The target is GlcG, a protein from Pseudomonadota, shown here as what may be a single domain. Its binding site combines a leucine-rich stretch with helices bearing histidine, glutamate and arginine.

Target sequence: MTFTLACLMATQAHAALAQHPDLDLATAQRLANGSGCVAAVAVLDRGGNILVQQRGDGVGPHNTEAARLKAYTALSTKTPTRLFAERARNNPEAANLSSLGQLLLLGGGVPVYEGKQLVGAIGIAGAGGAEQDEACAIKATESVGLATHP

Starting minibinder: SGPPSSPFVDLIARMQKAIFEIDIIDSEALEAIIAEYAPRLSDEEKRLAEEELEYLMEIARRQ

The predicted pose of the binder on its target:
Amino acid sequence: MTFTLACLMATQAHAALAQHPDLDLATAQRLANGSGCVAAVAVLDRGGNILVQQRGDGVGPHNTEAARLKAYTALSTKTPTRLFAERARNNPEAANLSSLGQLLLLGGGVPVYEGKQLVGAIGIAGAGGAEQDEACAIKATESVGLATHP
Amino acid sequence: SGPPSSPFVDLIARMQKAIFEIDIIDSEALEAIIAEYAPRLSDEEKRLAEEELEYLMEIARRQ
């Protein structure tokens, strides 16, 4: 009697830790190749770690870092970088001035979701401007059956 | 959207666009952009803009 009750009570005392899906390398490689665009591409996992960073032939080398910053910005804000930039311009009291130099206010970064779960981000630079860069990022994300919004 | 309500946020976005979208990798060009905005900036915002210039030039030079 007492031994069985003690076992049931012990199972109720564990600390809760957050559980989240995360991108793996295989999916990140499919993302990076899924746009069909010639560009610099960066794919980050949920923790902001680089899974893939690549530069298409003839793409300027500074766009490699731009792609990473776009992905980082989208991950950090959970928002497409174009939309984040519009919000920051139109509502500067909501923007943290000291953090703006760490975030890129250019379109081409999008968060990556599986259902309602943020699993990473993709950033694209040098595909032909911020609108085209974003279109490439969205196409890449949809090509692997993931979404840019929850 | 209407006109931007923050000259500083608009300046930062324009400097980033100059480097990463227009491929103007030139500190004198970025200084000229800062000078255009300077009458509408506080002293702190001017300092932050110069820090952004140095950051962007460091990224561009490492290519």

All structures and binding effects here are model predictions, and experiments might show otherwise. Each candidate carries mutations in the binder and is compared with the reference, the best design so far.

## Candidate 1

Binder Phe8 rests against target Leu97 and Leu100, while Glu21 touches Gly129 and hydrogen-bonds to Ala130's backbone. Is Phe8His/Glu21Phe predicted to impair binding?

Prediction: Yes, severely. No reliable pose emerges. Lost leucine packing or the lost hydrogen bond could be responsible.

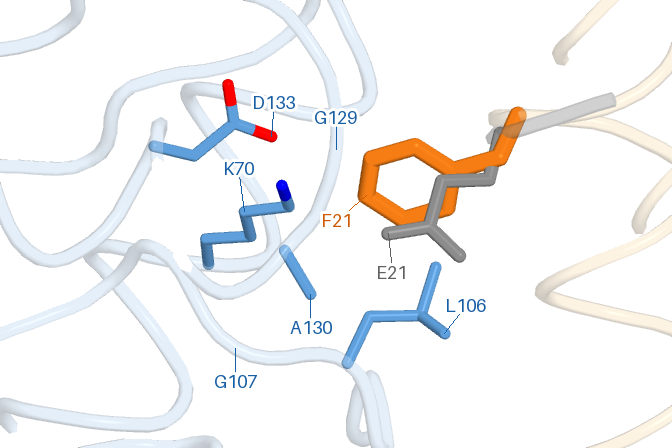
Glu21Phe overlaid on the reference pose, old side chain gray and new orange, with target residues including Gly129, Ala130 and Asp133 in blue. Here and below, any dashes link polar atoms that lie close in one sampled model; a bond that most other predictions lack is treated as absent in the text.

## Candidate 2

Binder Val9 sits against target Ala88 and Arg89, and Glu52 grazes Gly101. How would Val9Ser/Glu52Asn change the modelled interaction?

Prediction: It would weaken it. The pose is uncertain. Serine may sacrifice valine's nonpolar packing, though the two effects cannot be separated.

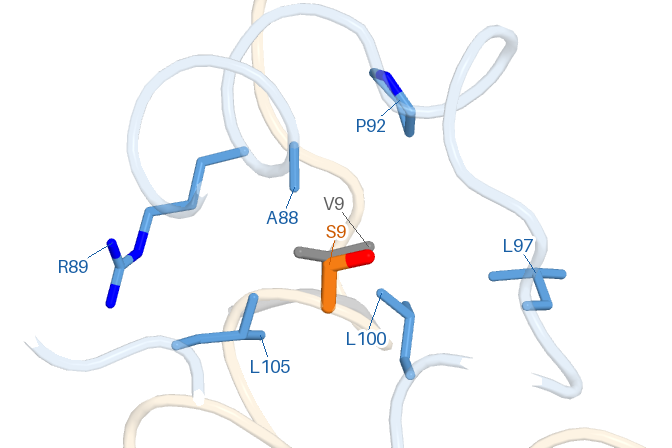
Val9Ser overlaid on the reference pose, near target Ala88 and Arg89.

## Candidate 3

Val9Leu alone replaces that valine beside target Ala88 and Arg89. What is the expected affinity change?

Prediction: A decrease. The binder cannot be placed confidently. Since leucine is also hydrophobic, size or shape probably matters here.

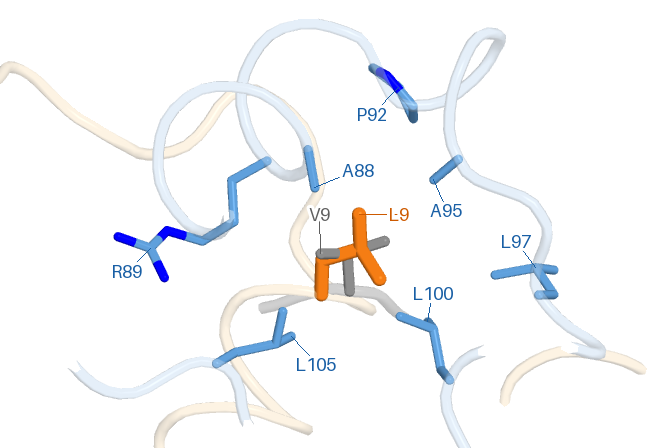
Val9Leu with target Ala88, Arg89 and Leu100.

## Candidate 4

Gln16, on the binder's first helix, hydrogen-bonds to the target backbone at Leu103 and Leu105. Does Gln16Tyr improve predicted binding over the reference?

Prediction: No, binding declines. The new contacts are unresolved, but tyrosine likely cannot reproduce the amide's hydrogen bonds.

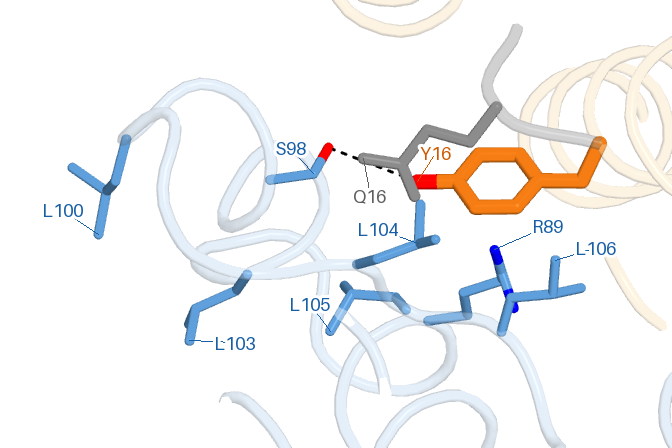
Gln16Tyr with target Leu103, Leu104 and Leu105.

## Candidate 5

Pro3, in the binder's opening loop, has no lasting target contact. Is Pro3Met expected to make a weaker binder?

Prediction: Not weaker, just about equivalent. Methionine only brushes target Asn90, probably burying too little surface to matter. The starting design remains the reference.

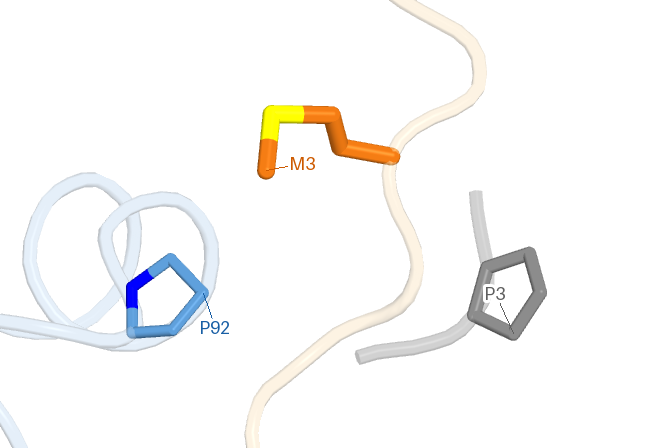
Pro3Met near target Pro92, with the reference overlaid on the new pose.

## Candidate 6

Glu52, on the binder's third helix, lightly touches target Gly101. Does Glu52Gln impair modelled binding?

Prediction: No, it improves binding and is carried forward. Glutamine merely skims target Leu100 and Gly101, so direct contacts explain little. Removing a charge beside this nonpolar patch may help.

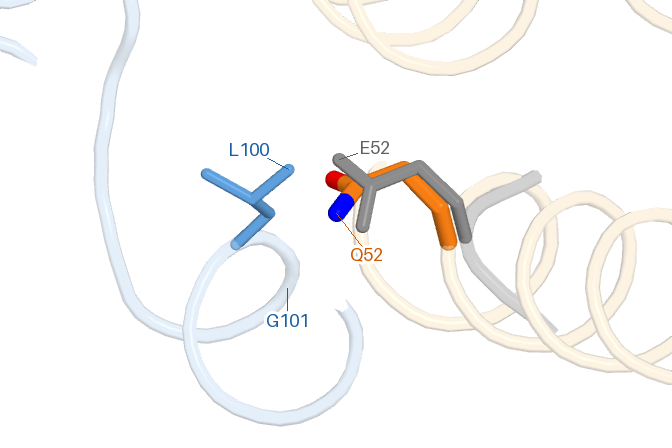
Glu52Gln with target Leu100 and Gly101.

## Candidate 7

Binder Phe8 lies against target Leu97 and Leu100, and Asp10 forms a salt bridge with Arg89. How would Phe8Arg/Asp10Asn change the computed interaction?

Prediction: It would weaken it greatly. No dependable pose results. A charge among leucines is plausibly costly, though the salt bridge is also removed.

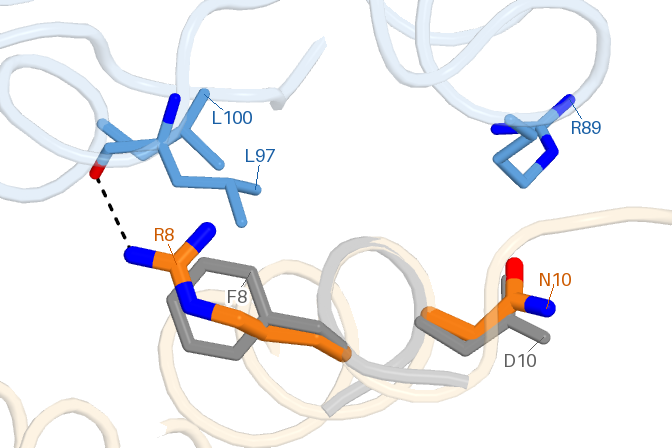
Phe8Arg/Asp10Asn with target Arg89, Leu97 and Leu100.

## Candidate 8

Ile59, on the binder's third helix, leans on target Glu65. What affinity change is expected for Ile59Arg?

Prediction: A decrease. Arginine gains a salt bridge with Glu65 but approaches target Arg68, whose repulsion may outweigh that gain.

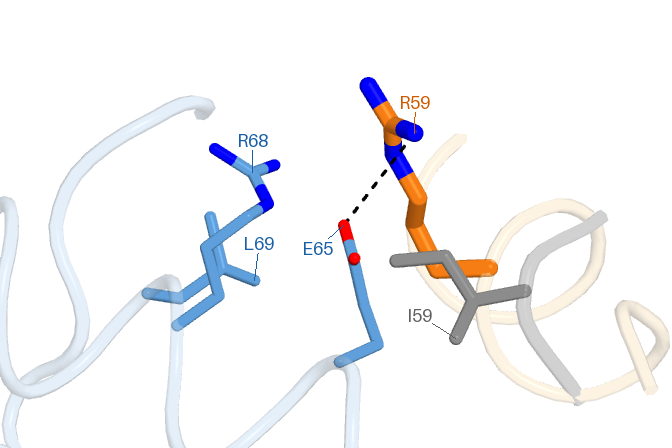
Ile59Arg with target Glu65, Arg68 and Leu69.

## Candidate 9

Binder Ser6 shares a backbone hydrogen bond with target Arg89. Compared with the reference, does Ser6Lys improve predicted binding?

Prediction: Yes, and it becomes the reference. Lysine hydrogen-bonds to Arg89's backbone and lies against target Pro92. Binder Ser1 and Gly2 also gain hydrogen bonds to target Ser98 and Leu97, suggesting a better-anchored opening loop.

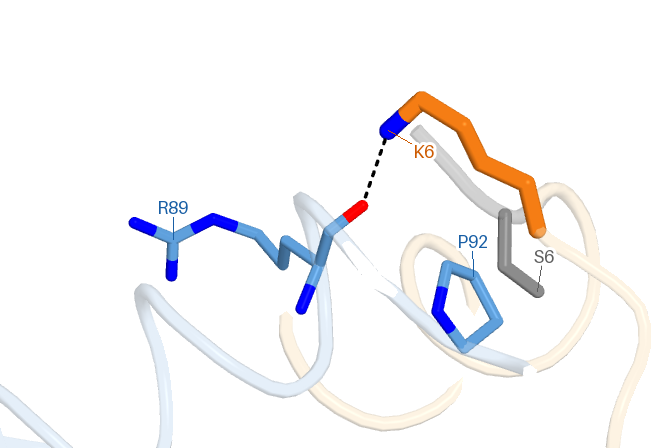
Ser6Lys with target Arg89 and Pro92.

## Candidate 10

Binder Pro3 now touches target Glu93, and Glu45 touches Leu97. Does Pro3Tyr/Glu45Thr make a weaker binder in the model?

Prediction: Not weaker, roughly equal, so the reference stands. Tyrosine keeps the Glu93 contact, while threonine loses Leu97, apparently a dispensable contact for this position.

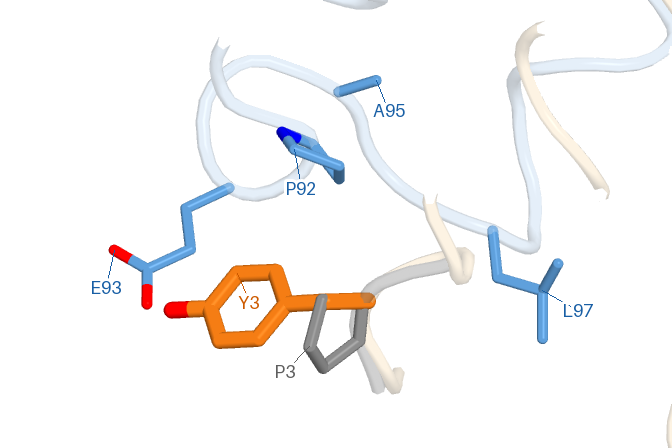
Pro3Tyr with target Pro92 and Glu93.

## Candidate 11

Binder Ile19 and Ile25 both graze target His62. Is Ile19Phe/Ile25Asn predicted to impair binding?

Prediction: No, binding improves, and both mutations are kept. Phe19 still only brushes His62, and Asn25 makes no stable contact. Binder Phe20 trades His62 for target Leu69, and Lys17 gains Leu106, so the benefit may be indirect. Neither mutation can be credited alone.

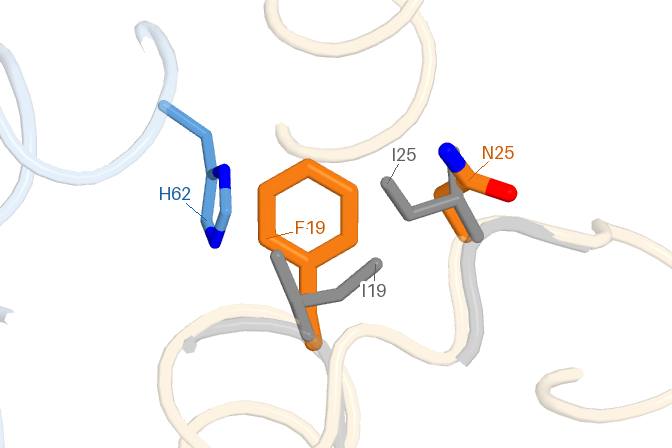
Ile19Phe/Ile25Asn with target His62.

## Candidate 12

Binder Pro3 meets target Glu93, and Ala13 meets Leu105. How would Pro3Trp/Ala13Met change the modelled interaction?

Prediction: It likely wouldn't, and the reference stays. Both contacts persist, and methionine also reaches target Ala85 and Arg89. Binder Lys6 loses its hydrogen bond, perhaps offsetting the extra packing.

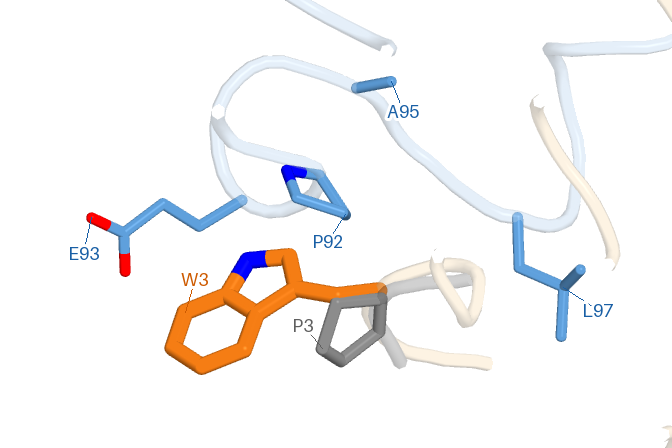
Pro3Trp with target Pro92 and Glu93.

## Candidate 13

Binder Val9 now nestles among target Ala88, Arg89, Pro92 and Leu100. What is the expected affinity change for Val9Trp?

Prediction: A decrease. Tryptophan reaches further, including to target Phe84 and Leu105, but binder Pro4 loses Pro92 and Lys6 loses its bond to Arg89. As with leucine, extra bulk seems to fit poorly.

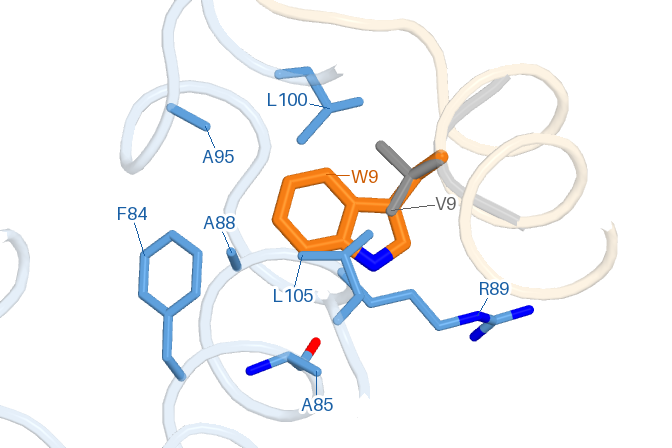
Val9Trp with target Phe84, Ala88, Arg89 and Leu105.

## Candidate 14

Binder Asp10 pairs with the charge of target Arg89, and Asp23 hydrogen-bonds to His62. Does Asp10Tyr/Asp23Tyr improve predicted binding over the reference?

Prediction: Yes, and both mutations are carried forward. The tyrosines replace those polar links with packing against the same partners. Aromatic rings may suit the flat groups of arginine and histidine, though each mutation's share is unknown.

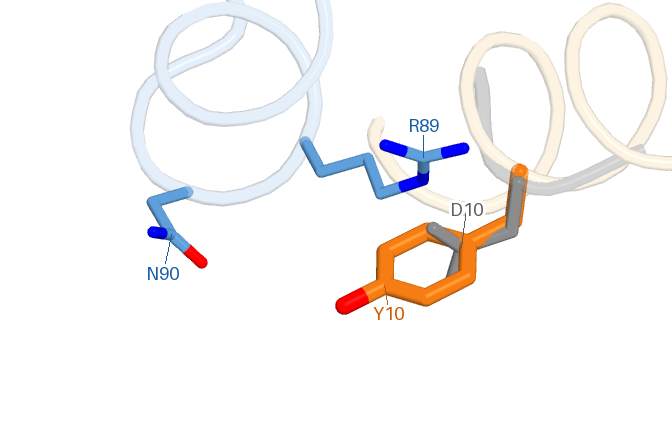
Asp10Tyr with target Arg89 and Asn90.

## Candidate 15

Pro4, in the binder's opening loop, tucks among target Pro92, Ala95, Asn96, Leu97 and Leu100. Is Pro4Phe expected to make a weaker binder?

Prediction: Yes, much weaker. Phenylalanine retains only Leu100, binder Ser1 and Gly2 lose hydrogen bonds, and Phe8 loses Leu97. Proline's compact, rigid ring probably holds the loop in place.

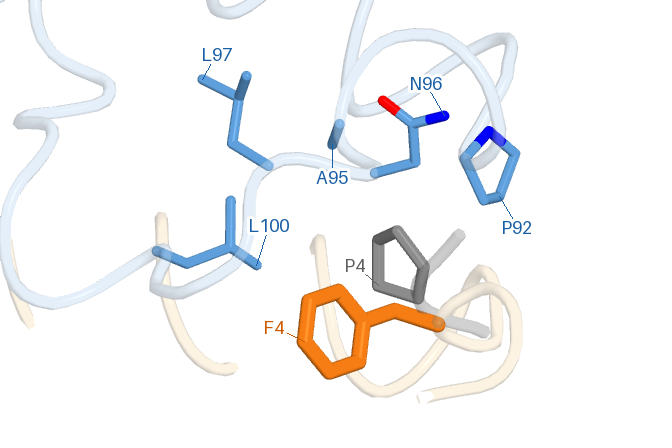
Pro4Phe with target Pro92, Leu97 and Leu100.

## Candidate 16

Binder Pro3 rests on target Glu93, and Phe19 skims His62. Does Pro3Tyr/Phe19His impair computed binding?

Prediction: Yes, severely. No trustworthy pose is found. Pro3Tyr is tolerated in candidate 10, so suspicion falls on Phe19His, although Phe19's slight target contact does not explain such a loss.

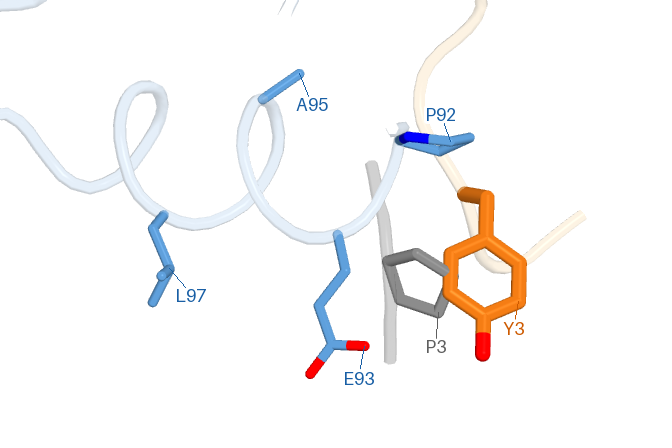
Pro3Tyr with target Glu93, Ala95 and Leu97.

## Candidate 17

Binder Gln16 touches target Leu104 and hydrogen-bonds to the backbone on either side. How would Gln16Met change the modelled interaction?

Prediction: It would weaken it sharply. The pose is unresolved. Methionine is similar in size but lacks the amide, which, together with the tyrosine result, suggests those hydrogen bonds matter.

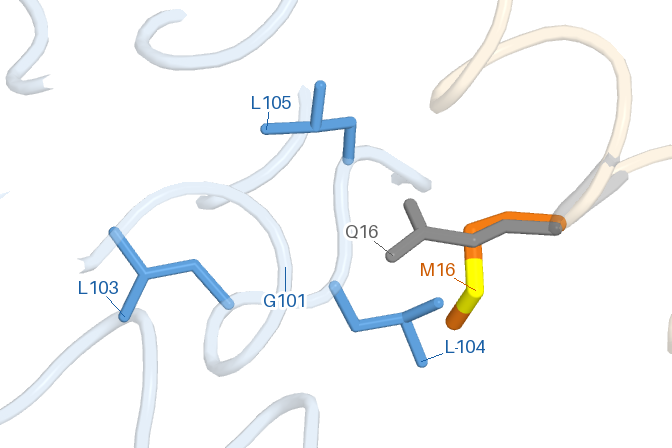
Gln16Met overlaid on the reference pose, near target Leu103, Leu104 and Leu105.

## Candidate 18

Binder Gly2 shares a backbone hydrogen bond with target Leu97, while Tyr55 hydrogen-bonds to Glu65 and touches Leu69. What affinity change is expected for Gly2Ile/Tyr55Ser?

Prediction: None to speak of, so neither mutation is kept. Isoleucine preserves the bond and adds packing against Leu97, while serine loses tyrosine's contacts. The effects may cancel, or both may be small.

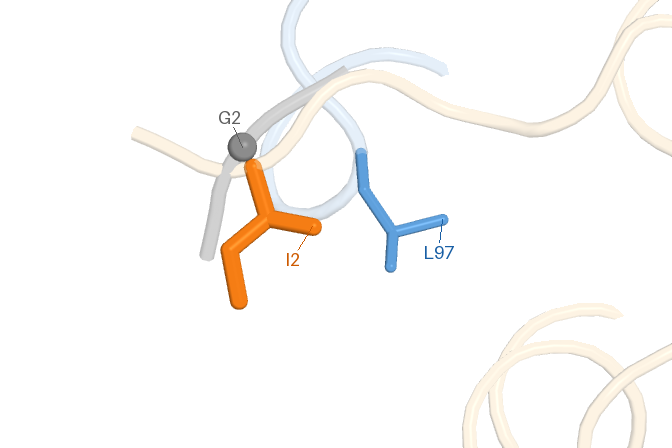
Gly2Ile with target Leu97.

## What the target favors

The best design is candidate 14, carrying Ser6Lys/Asp10Tyr/Ile19Phe/Asp23Tyr/Ile25Asn/Glu52Gln. It is predicted to bind far better than the start, with a confidently modelled interface.

Final sequence: SGPPSKPFVYLIARMQKAFFEIYINDSEALEAIIAEYAPRLSDEEKRLAEEQLEYLMEIARRQ

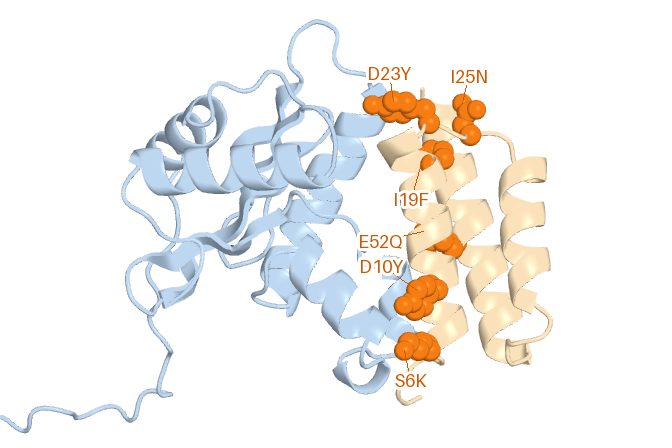
The final complex, target pale blue and binder pale orange, with side chains that differ from the start as orange spheres.

The binder's opening loop and first helix carry most of the interface. The predictions favor proline at 4, phenylalanine at 8 and compact valine at 9 around target Leu100, with glutamine at 16 bonding to the target backbone. Binder Phe20 adds nonpolar packing, though it is never varied.

Around this core, they favor lysine at binder position 6, neutral glutamine at 52, Phe19 together with Asn25, and the pair of tyrosines at 10 and 23 against target Arg89 and His62. Position 3 appears tolerant.

They argue against added bulk at 4 or 9, losing the amide at 16, and arginine at 59 near target Arg68. Polar replacements at 8, 9 and 19 also look unfavorable, though that evidence comes only from paired mutations.